# Reading a nanobody interface, one mutation at a time

The target is GTPase activating protein homolog 4 (mgp4) from Dictyostelium discoideum.

Target sequence: IPIEEIMFKQKSKFPNLDIPYILVLLVNLIKKLDNGMGMKTEGIFRIPGHTSEVNALKKLINEQGEYQFPPDLYSIHPIASLLKLWLREMPQPLIPNYVYDKSLECQSIEEFIVFFKFLPASNQKIITYLAGFLNELVQPDNVVTSKMNLDNVAMVFAPSFLRCDSQDMILANVDREKTLVKLIIEGYLKLS

Starting nanobody sequence: EVQLVESGGGLVQPGGSLRLSCAASGFTFDDHAMGWFRQAPGQEREFVAYITWFSGETDYSDSAKGRFTISRDNAKNTVYLQMNSLKPEDTGVYFCAAARDYSERGDFYDYWGQGTQVTVSS

Predicted structure:
């Protein structure tokens, strides 16, 4: 469902939250699990959660609107997989298709900001939130154990930020999409 | 040019085995997750298995678990599907696919082969 519809539906329960609650829920679970060591999990966002566990977690969240989980019931990998999946299932990508080509021309965060400021407010807030989380994820204290550096994280998150709608351009754009996501993660403080 | 070429299909009796191969070219094989999907006549294409690019983690559909094994050989740019204890329900065209990230969802795969026919019949 569209971001605007999600924000409308959650307004009564979370009137002060300006991004979809599921993103906050999943990020907080990642940070809290394993006695606060979730972001140090080896291969986080690269190693898949089992499909059955990801689907069960998705169903539980959708059906119950659960905002509290027993933390020891869930492992990191299904939660990380669900975060990426949720972003990819949105009707429009975080970086909307109408700016896709221009976004790939960016060589700096400053060039990205030129059009970022004109994206829908929800897109801006979600991108900023995720970039901050991913920036924290790739800090050296986490990477030494997780082995997920900036390049790795940008690679696996590119499909969650961008959607190439031209089949014959996918190969040509792989490295450019990764580079853009790296710029966003590294420059996230300038987005706000 | 991206190419995924499946081979190894054929006619086999119930309980038999087949090994499918998929030769890949035109992209960086080592950076892609690989998947196998199948389609029976008149049915939607369904997920069978995937294998990730970095550590070779795998997952399987419920119908494939315990009978099928996906593997990859990065030196040969090839992904395999070993199918054991085949059943008539396994009949269909088997497609190899590649994506930048793992998924059971076929619409997340960027490149597709043309498929190889597997027929399990008495």
């Amino acid at each position: 469902i569209p971001i605007e519809e999600i924000m409308f539906k959650q307004k009564s329960k979370f009137p002060n939250l300006d991004i979809p609650y599921i993103l906050v829920l999943l990020v907080n679970l990642i940070k809290k699990l394993d006695n606060g060591m979730g972001m140090k999990t080896e291969g986080i966002f690269r190693i898949p959660g089992h499909t059955s566990e990801v689907n069960a977690l998705k169903k539980l969240i959708n059906e119950q609107g659960e905002y509290q989980f027993p933390p020891d019931l869930y492992s990191i990998h299904p939660i990380a997989s669900l975060l990426k999946l949720w972003l990819r299932e949105m009707p429009q990508p975080l970086i909307p298709n109408y700016v896709y080509d221009k976004s790939l021309e960016c060589q700096s965060i400053e060039e990205f900001i030129v059009f970022f400021k004109f994206l829908p407010a929800s897109n801006q807030k979600i991108i900023t939130y995720l970039a901050g989380f991913l920036n924290e994820l790739v800090q050296p204290d986490n990477v030494v154990t997780s082995k997920m550096n900036l390049d790795n994280v940008a690679m696996v998150f590119a499909p969650s930020f961008l959607r190439c709608d031209s089949q014959d351009m996918i190969l040509a754009n792989v490295d450019r999409e990764k580079t853009l996501v790296k710029l966003i993660i590294e420059g996230y403080l300038k987005l706000s | 040019e991206v190419q995924l070429v499946e081979s190894g299909g054929g006619l086999v009796q119930p309980g038999g085995s087949l090994r499918l191969s998929c030769a890949a070219s035109g992209f960086t094989f080592d950076d892609h997750a690989m998947g196998w999907f199948r389609q029976a006549p008149g049915q939607e294409r369904e997920f069978v298995a995937y294998i990730t690019w970095f550590s070779g983690e795998t997952d399987y559909s419920d119908s494939a678990k315990g009978r099928f094994t996906i593997s990859r050989d990065n030196a040969k740019n090839t992904v395999y599907l070993q199918m054991n204890s085949l059943k008539p329900e396994d009949t269909g065209v088997y497609f190899c696919a590649a994506a930048r990230d793992y998924s059971e969802r076929g619409d997340f795969y960027d490149y597709w082969g043309q498929g190889t026919q597997v027929t399990v019949s008495s």

All structures and effects on binding described here are computed predictions, not measurements.

## 1. H32Y

Binder residue H32, in CDR1, makes no consistent contact with the target. The first step replaces it with a larger aromatic residue, tyrosine.

Predicted affinity is about the same, and the starting design remains the current lead. Y32 only grazes target L171 and V174, while binder F27 comes to rest against L171. These additions seem to bring little net benefit.

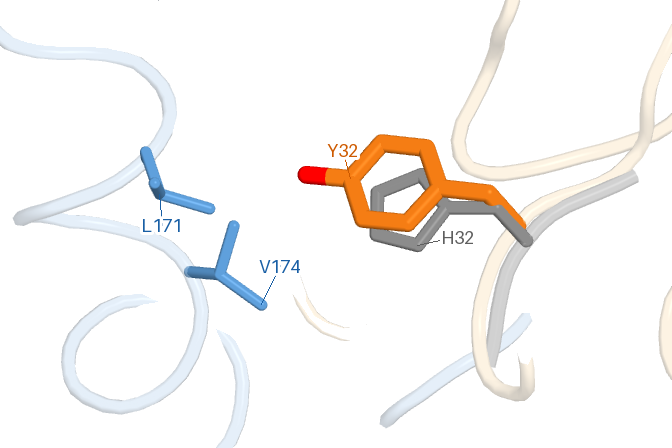
H32Y beside target L171 and V174, with the old side chain in gray, the new one in orange and target residues in blue. In every panel, a dashed line is a polar contact in that particular model; the description keeps to bonds found in a majority of the models.

## 2. D59S

In CDR2, binder D59 forms hydrogen bonds with target T51, including its backbone. Serine shortens the side chain and removes its charge.

The variant ranks lower and is set aside. It cannot be placed on the target with confidence, so its contacts are unknown. A plausible reading is that a short hydroxyl side chain cannot reproduce the carboxylate's hold on T51.

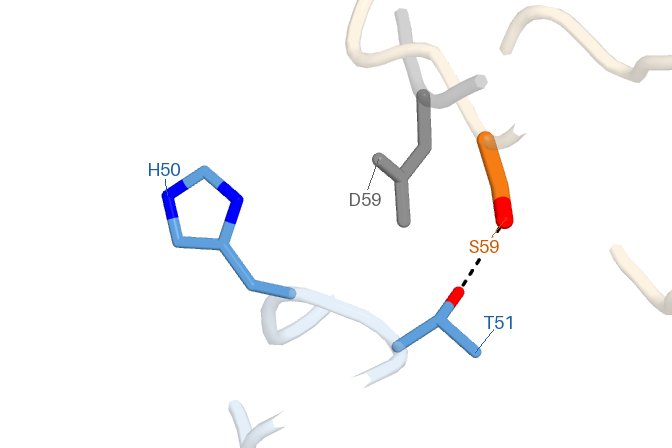
D59S, shown with target H50 and T51.

## 3. H32G

This step returns to binder H32, which has no regular partner on the target, and removes its side chain altogether.

Predicted affinity rises sharply, and H32G becomes the current lead. Glycine makes no lasting target contact either, but its neighbors gain some: binder F29 settles against target L171 and V174, and binder D31 forms a salt bridge with target R46. The likely explanation is that less bulk, or a freer backbone, lets CDR1 fit the target in a way that histidine and tyrosine do not allow. A residue can matter without touching the target.

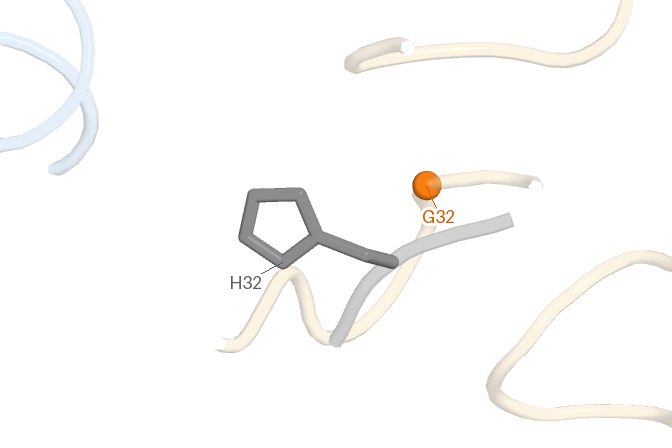
H32G, with no target residue near enough to be drawn.

## 4. E104F

Binder E104, in CDR3, lies against target T51 and hydrogen-bonds to target N55. Phenylalanine puts a nonpolar ring in place of this flexible acid.

Relative to the H32G lead, predicted affinity falls steeply. No reliable binding arrangement emerges. The ring may be too bulky for this polar spot, although this step alone cannot separate that effect from the loss of the hydrogen bond.

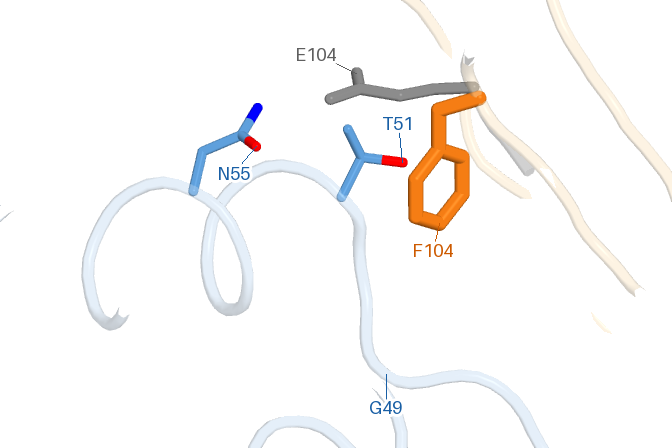
E104F, shown with target G49, T51 and N55.

## 5. E104S

The same glutamate, with its contacts to target T51 and N55, now becomes a small, polar serine.

The ranking is essentially unchanged, and the current lead stays. S104 still touches T51 but makes no bond to N55. That bond therefore looks dispensable, which suggests that phenylalanine's trouble lies in its size or nonpolar character.

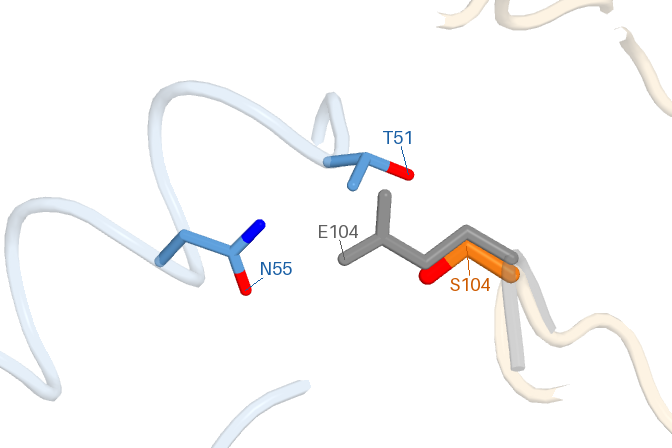
E104S, shown with target T51 and N55.

## 6. Y102W

In the current lead, Y102 of CDR3 sits against target P48, S81 and K84 and hydrogen-bonds to S81. Tryptophan offers a larger ring system without the hydroxyl.

This mutation is expected to reduce affinity and is not kept. W102 retains packing with P48 and S81 but loses the hydrogen bond and the K84 contact, and binder D31 parts from target M155. A new salt bridge from binder D101 to target R88 and a hydrogen bond from binder Y111 to the target Q167 backbone do not compensate. The site appears to suit tyrosine's particular shape and hydroxyl.

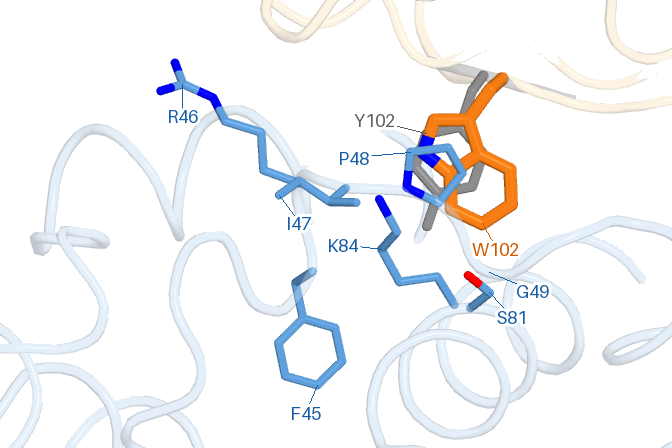
Y102W among target residues including P48, S81 and K84.

## 7. E104T

Binder E104, still touching target T51 and bonded to N55, is next changed to threonine.

Predicted affinity increases, making H32G + E104T the current lead. Like serine, T104 keeps only the T51 contact. Elsewhere, binder D59 stops touching target H50, and binder R105 no longer sits close to the like-charged target K58. Relief of that repulsion may help, and threonine's extra methyl group may fit against T51 better than serine can, without the bulk of a ring.

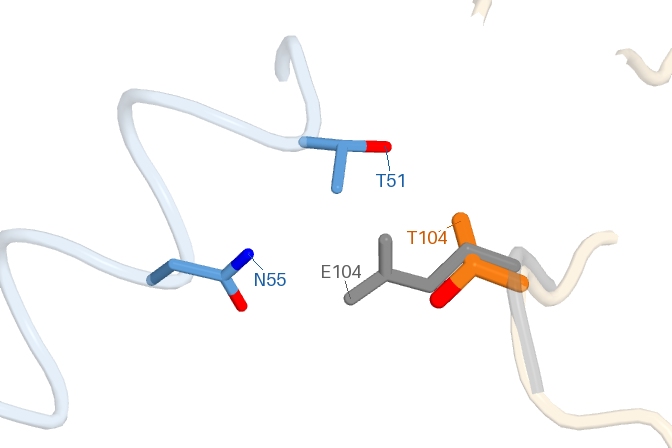
E104T, shown with target T51 and N55.

## 8. S103T

The adjacent CDR3 residue, S103, has no persistent target contact. Threonine adds a methyl branch close to its backbone.

The variant ranks far lower than the current lead. T103 does not engage the target either, but contacts shift around it. Binder F29, D31 and Y50 lose their packing with target L171, M155 and P48, respectively, while binder R100, D101 and Y102 gain contacts with target I170, R88 and F45. Branching here may distort CDR3 and so unsettle the other loops.

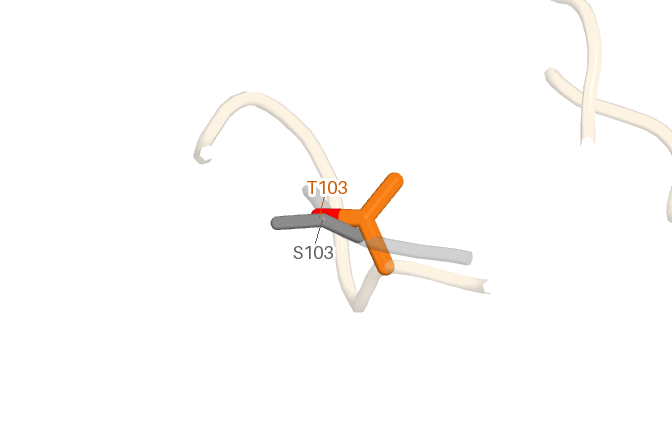
S103T, with no target residue within drawing distance.

## 9. S103Y

Binder S103, still without a target partner, is now replaced by the much larger tyrosine.

This mutation is expected to enhance affinity, and the current lead becomes H32G + S103Y + E104T. Y103 reaches target R88, binder Y102 adds a hydrogen bond to target K84, and binder F108 gains contact with target E89. Aromatic rings often lie favorably against arginine, which may explain the gain. Unlike threonine, tyrosine has a long reach and no branch at its first side-chain carbon, so a poor result with a small substitution need not rule out a large one.

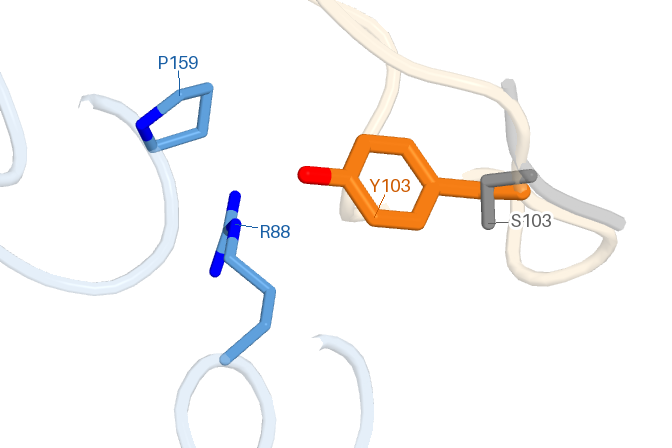
S103Y, shown with target R88 and P159.

## 10. F108Y

Binder F108, in CDR3, rests against R88 and E89 on a target helix. Tyrosine adds a hydroxyl to the ring.

Predicted affinity decreases, so phenylalanine stays. Y108 touches the same residues, but the salt bridge from binder R105 to E89 disappears, as does the contact between framework V2 and target L171. Binder R100 and Y111 gain interactions with target I170 and Q167. The hydroxyl may nudge the binder into a less favorable position, though the contacts give no clear cause.

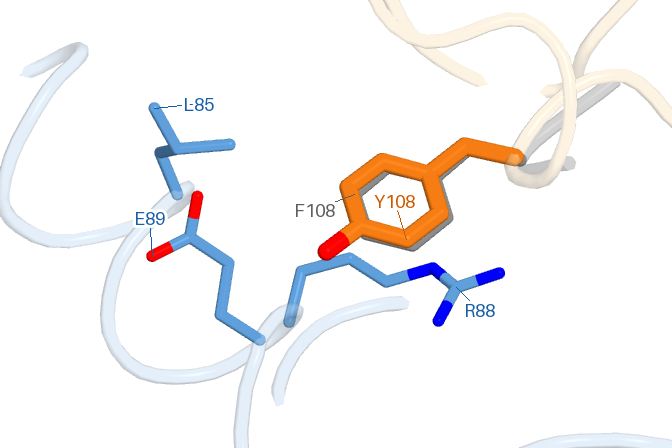
F108Y, shown with target L85, R88 and E89.

## 11. F54E

In CDR2, binder F54 lies against target R46. Glutamate exchanges the ring for a charge opposite to the arginine's.

Predicted affinity falls by a wide margin, and the mutation is dropped. The modelled complex is too uncertain to read contacts from. Charge complementarity apparently cannot stand in for a flat ring against this arginine.

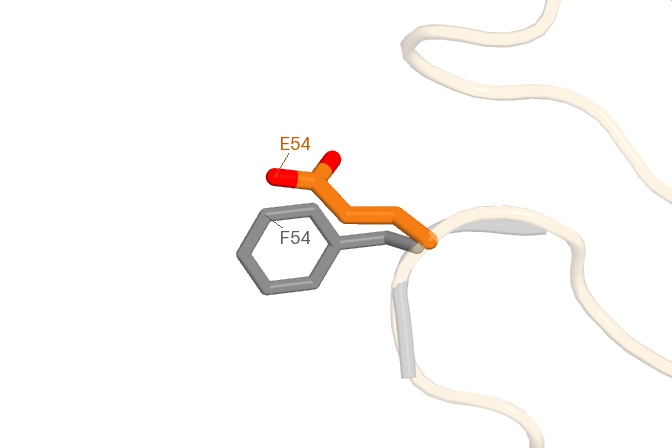
F54E, with the old binder overlaid on the new pose and no target residue close enough to draw.

## 12. F54S

Binder F54 and its contact with target R46 are tested again, this time with a small, neutral serine.

This variant also ranks far lower, leaving the current lead in place. Again its placement is uncertain. Since acidic and neutral replacements both fare poorly, the missing ring is the simplest shared explanation.

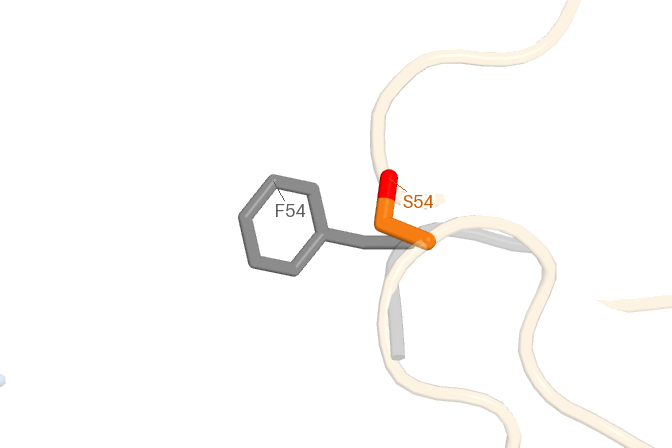
F54S, with the old binder superimposed on the new pose and no target residue near enough to show.

## 13. R105N

Binder R105, in CDR3, forms a salt bridge with target E89. Asparagine is shorter and uncharged.

Predicted affinity holds roughly steady, and the current lead keeps its arginine. N105 has no stable target contact, and binder F29 leaves target L171. Meanwhile binder D59, R100 and Y111 gain interactions with target H50, I170 and Q167, respectively. Either the salt bridge contributes little or these gains offset it. Its loss alone is thus unlikely to explain the result for F108Y.

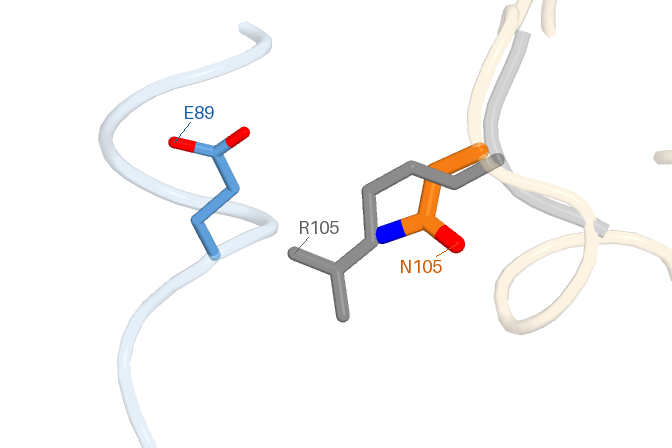
R105N, shown with target E89.

## 14. Y102D

Binder Y102 now touches target I47, P48, S81 and K84, with hydrogen bonds to the last two. Aspartate substitutes a short, acidic side chain.

A large decrease in predicted affinity follows, and the mutation is rejected. D102 touches only P48. Binder F54, Y103 and F108 also lose their packing with target R46, R88 and E89, despite new contacts made by binder D31, D101 and Y103. Together with the tryptophan variant, this suggests that Y102 both fills its own site and helps position the surrounding interface.

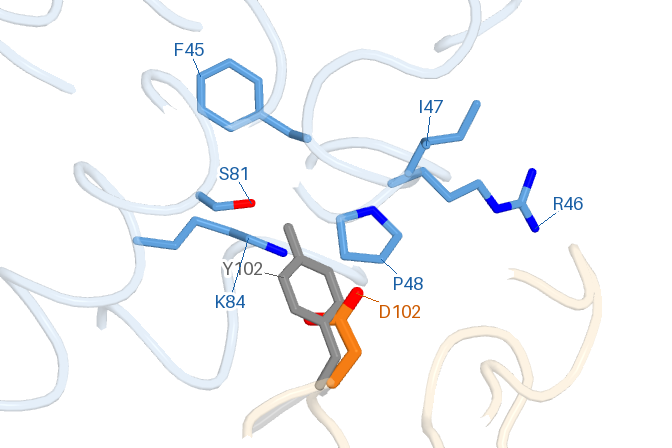
Y102D among target F45, R46, I47, P48, S81 and K84.

## What this target wants from a binder

The best design of the series is H32G + S103Y + E104T. It ranks far higher than the start, and its interface is predicted with confidence.

Final sequence: EVQLVESGGGLVQPGGSLRLSCAASGFTFDDGAMGWFRQAPGQEREFVAYITWFSGETDYSDSAKGRFTISRDNAKNTVYLQMNSLKPEDTGVYFCAAARDYYTRGDFYDYWGQGTQVTVSS

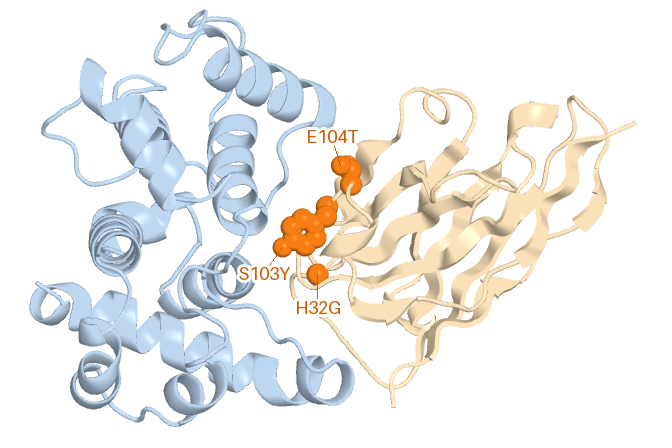
The whole final complex, with the target in pale blue, the binder in pale orange and side chains that differ from the start as orange spheres.

The predictions favor a set of aromatic binder residues: Y102 between the target's I47–P48 loop and its S81 and K84, F54 against target R46, and Y103 and F108 against target R88. Beside target T51, they favor a hydrogen-bonding aspartate at binder position 59 and a compact threonine at 104. Glycine is preferred at 32, probably because it helps CDR1 reach target R46 and the nonpolar patch around L171.

The final model also has salt bridges from binder R100 and D101 to target E177 and K84, but no step tests them directly. The one made by binder R105 appears optional.

The predictions argue against serine or glutamate at binder position 54, serine at 59, tryptophan or aspartate at 102, threonine at 103, phenylalanine at 104 and tyrosine at 108. Even conservative changes need judging site by site: threonine ranks above serine at position 104 and far below it one residue away.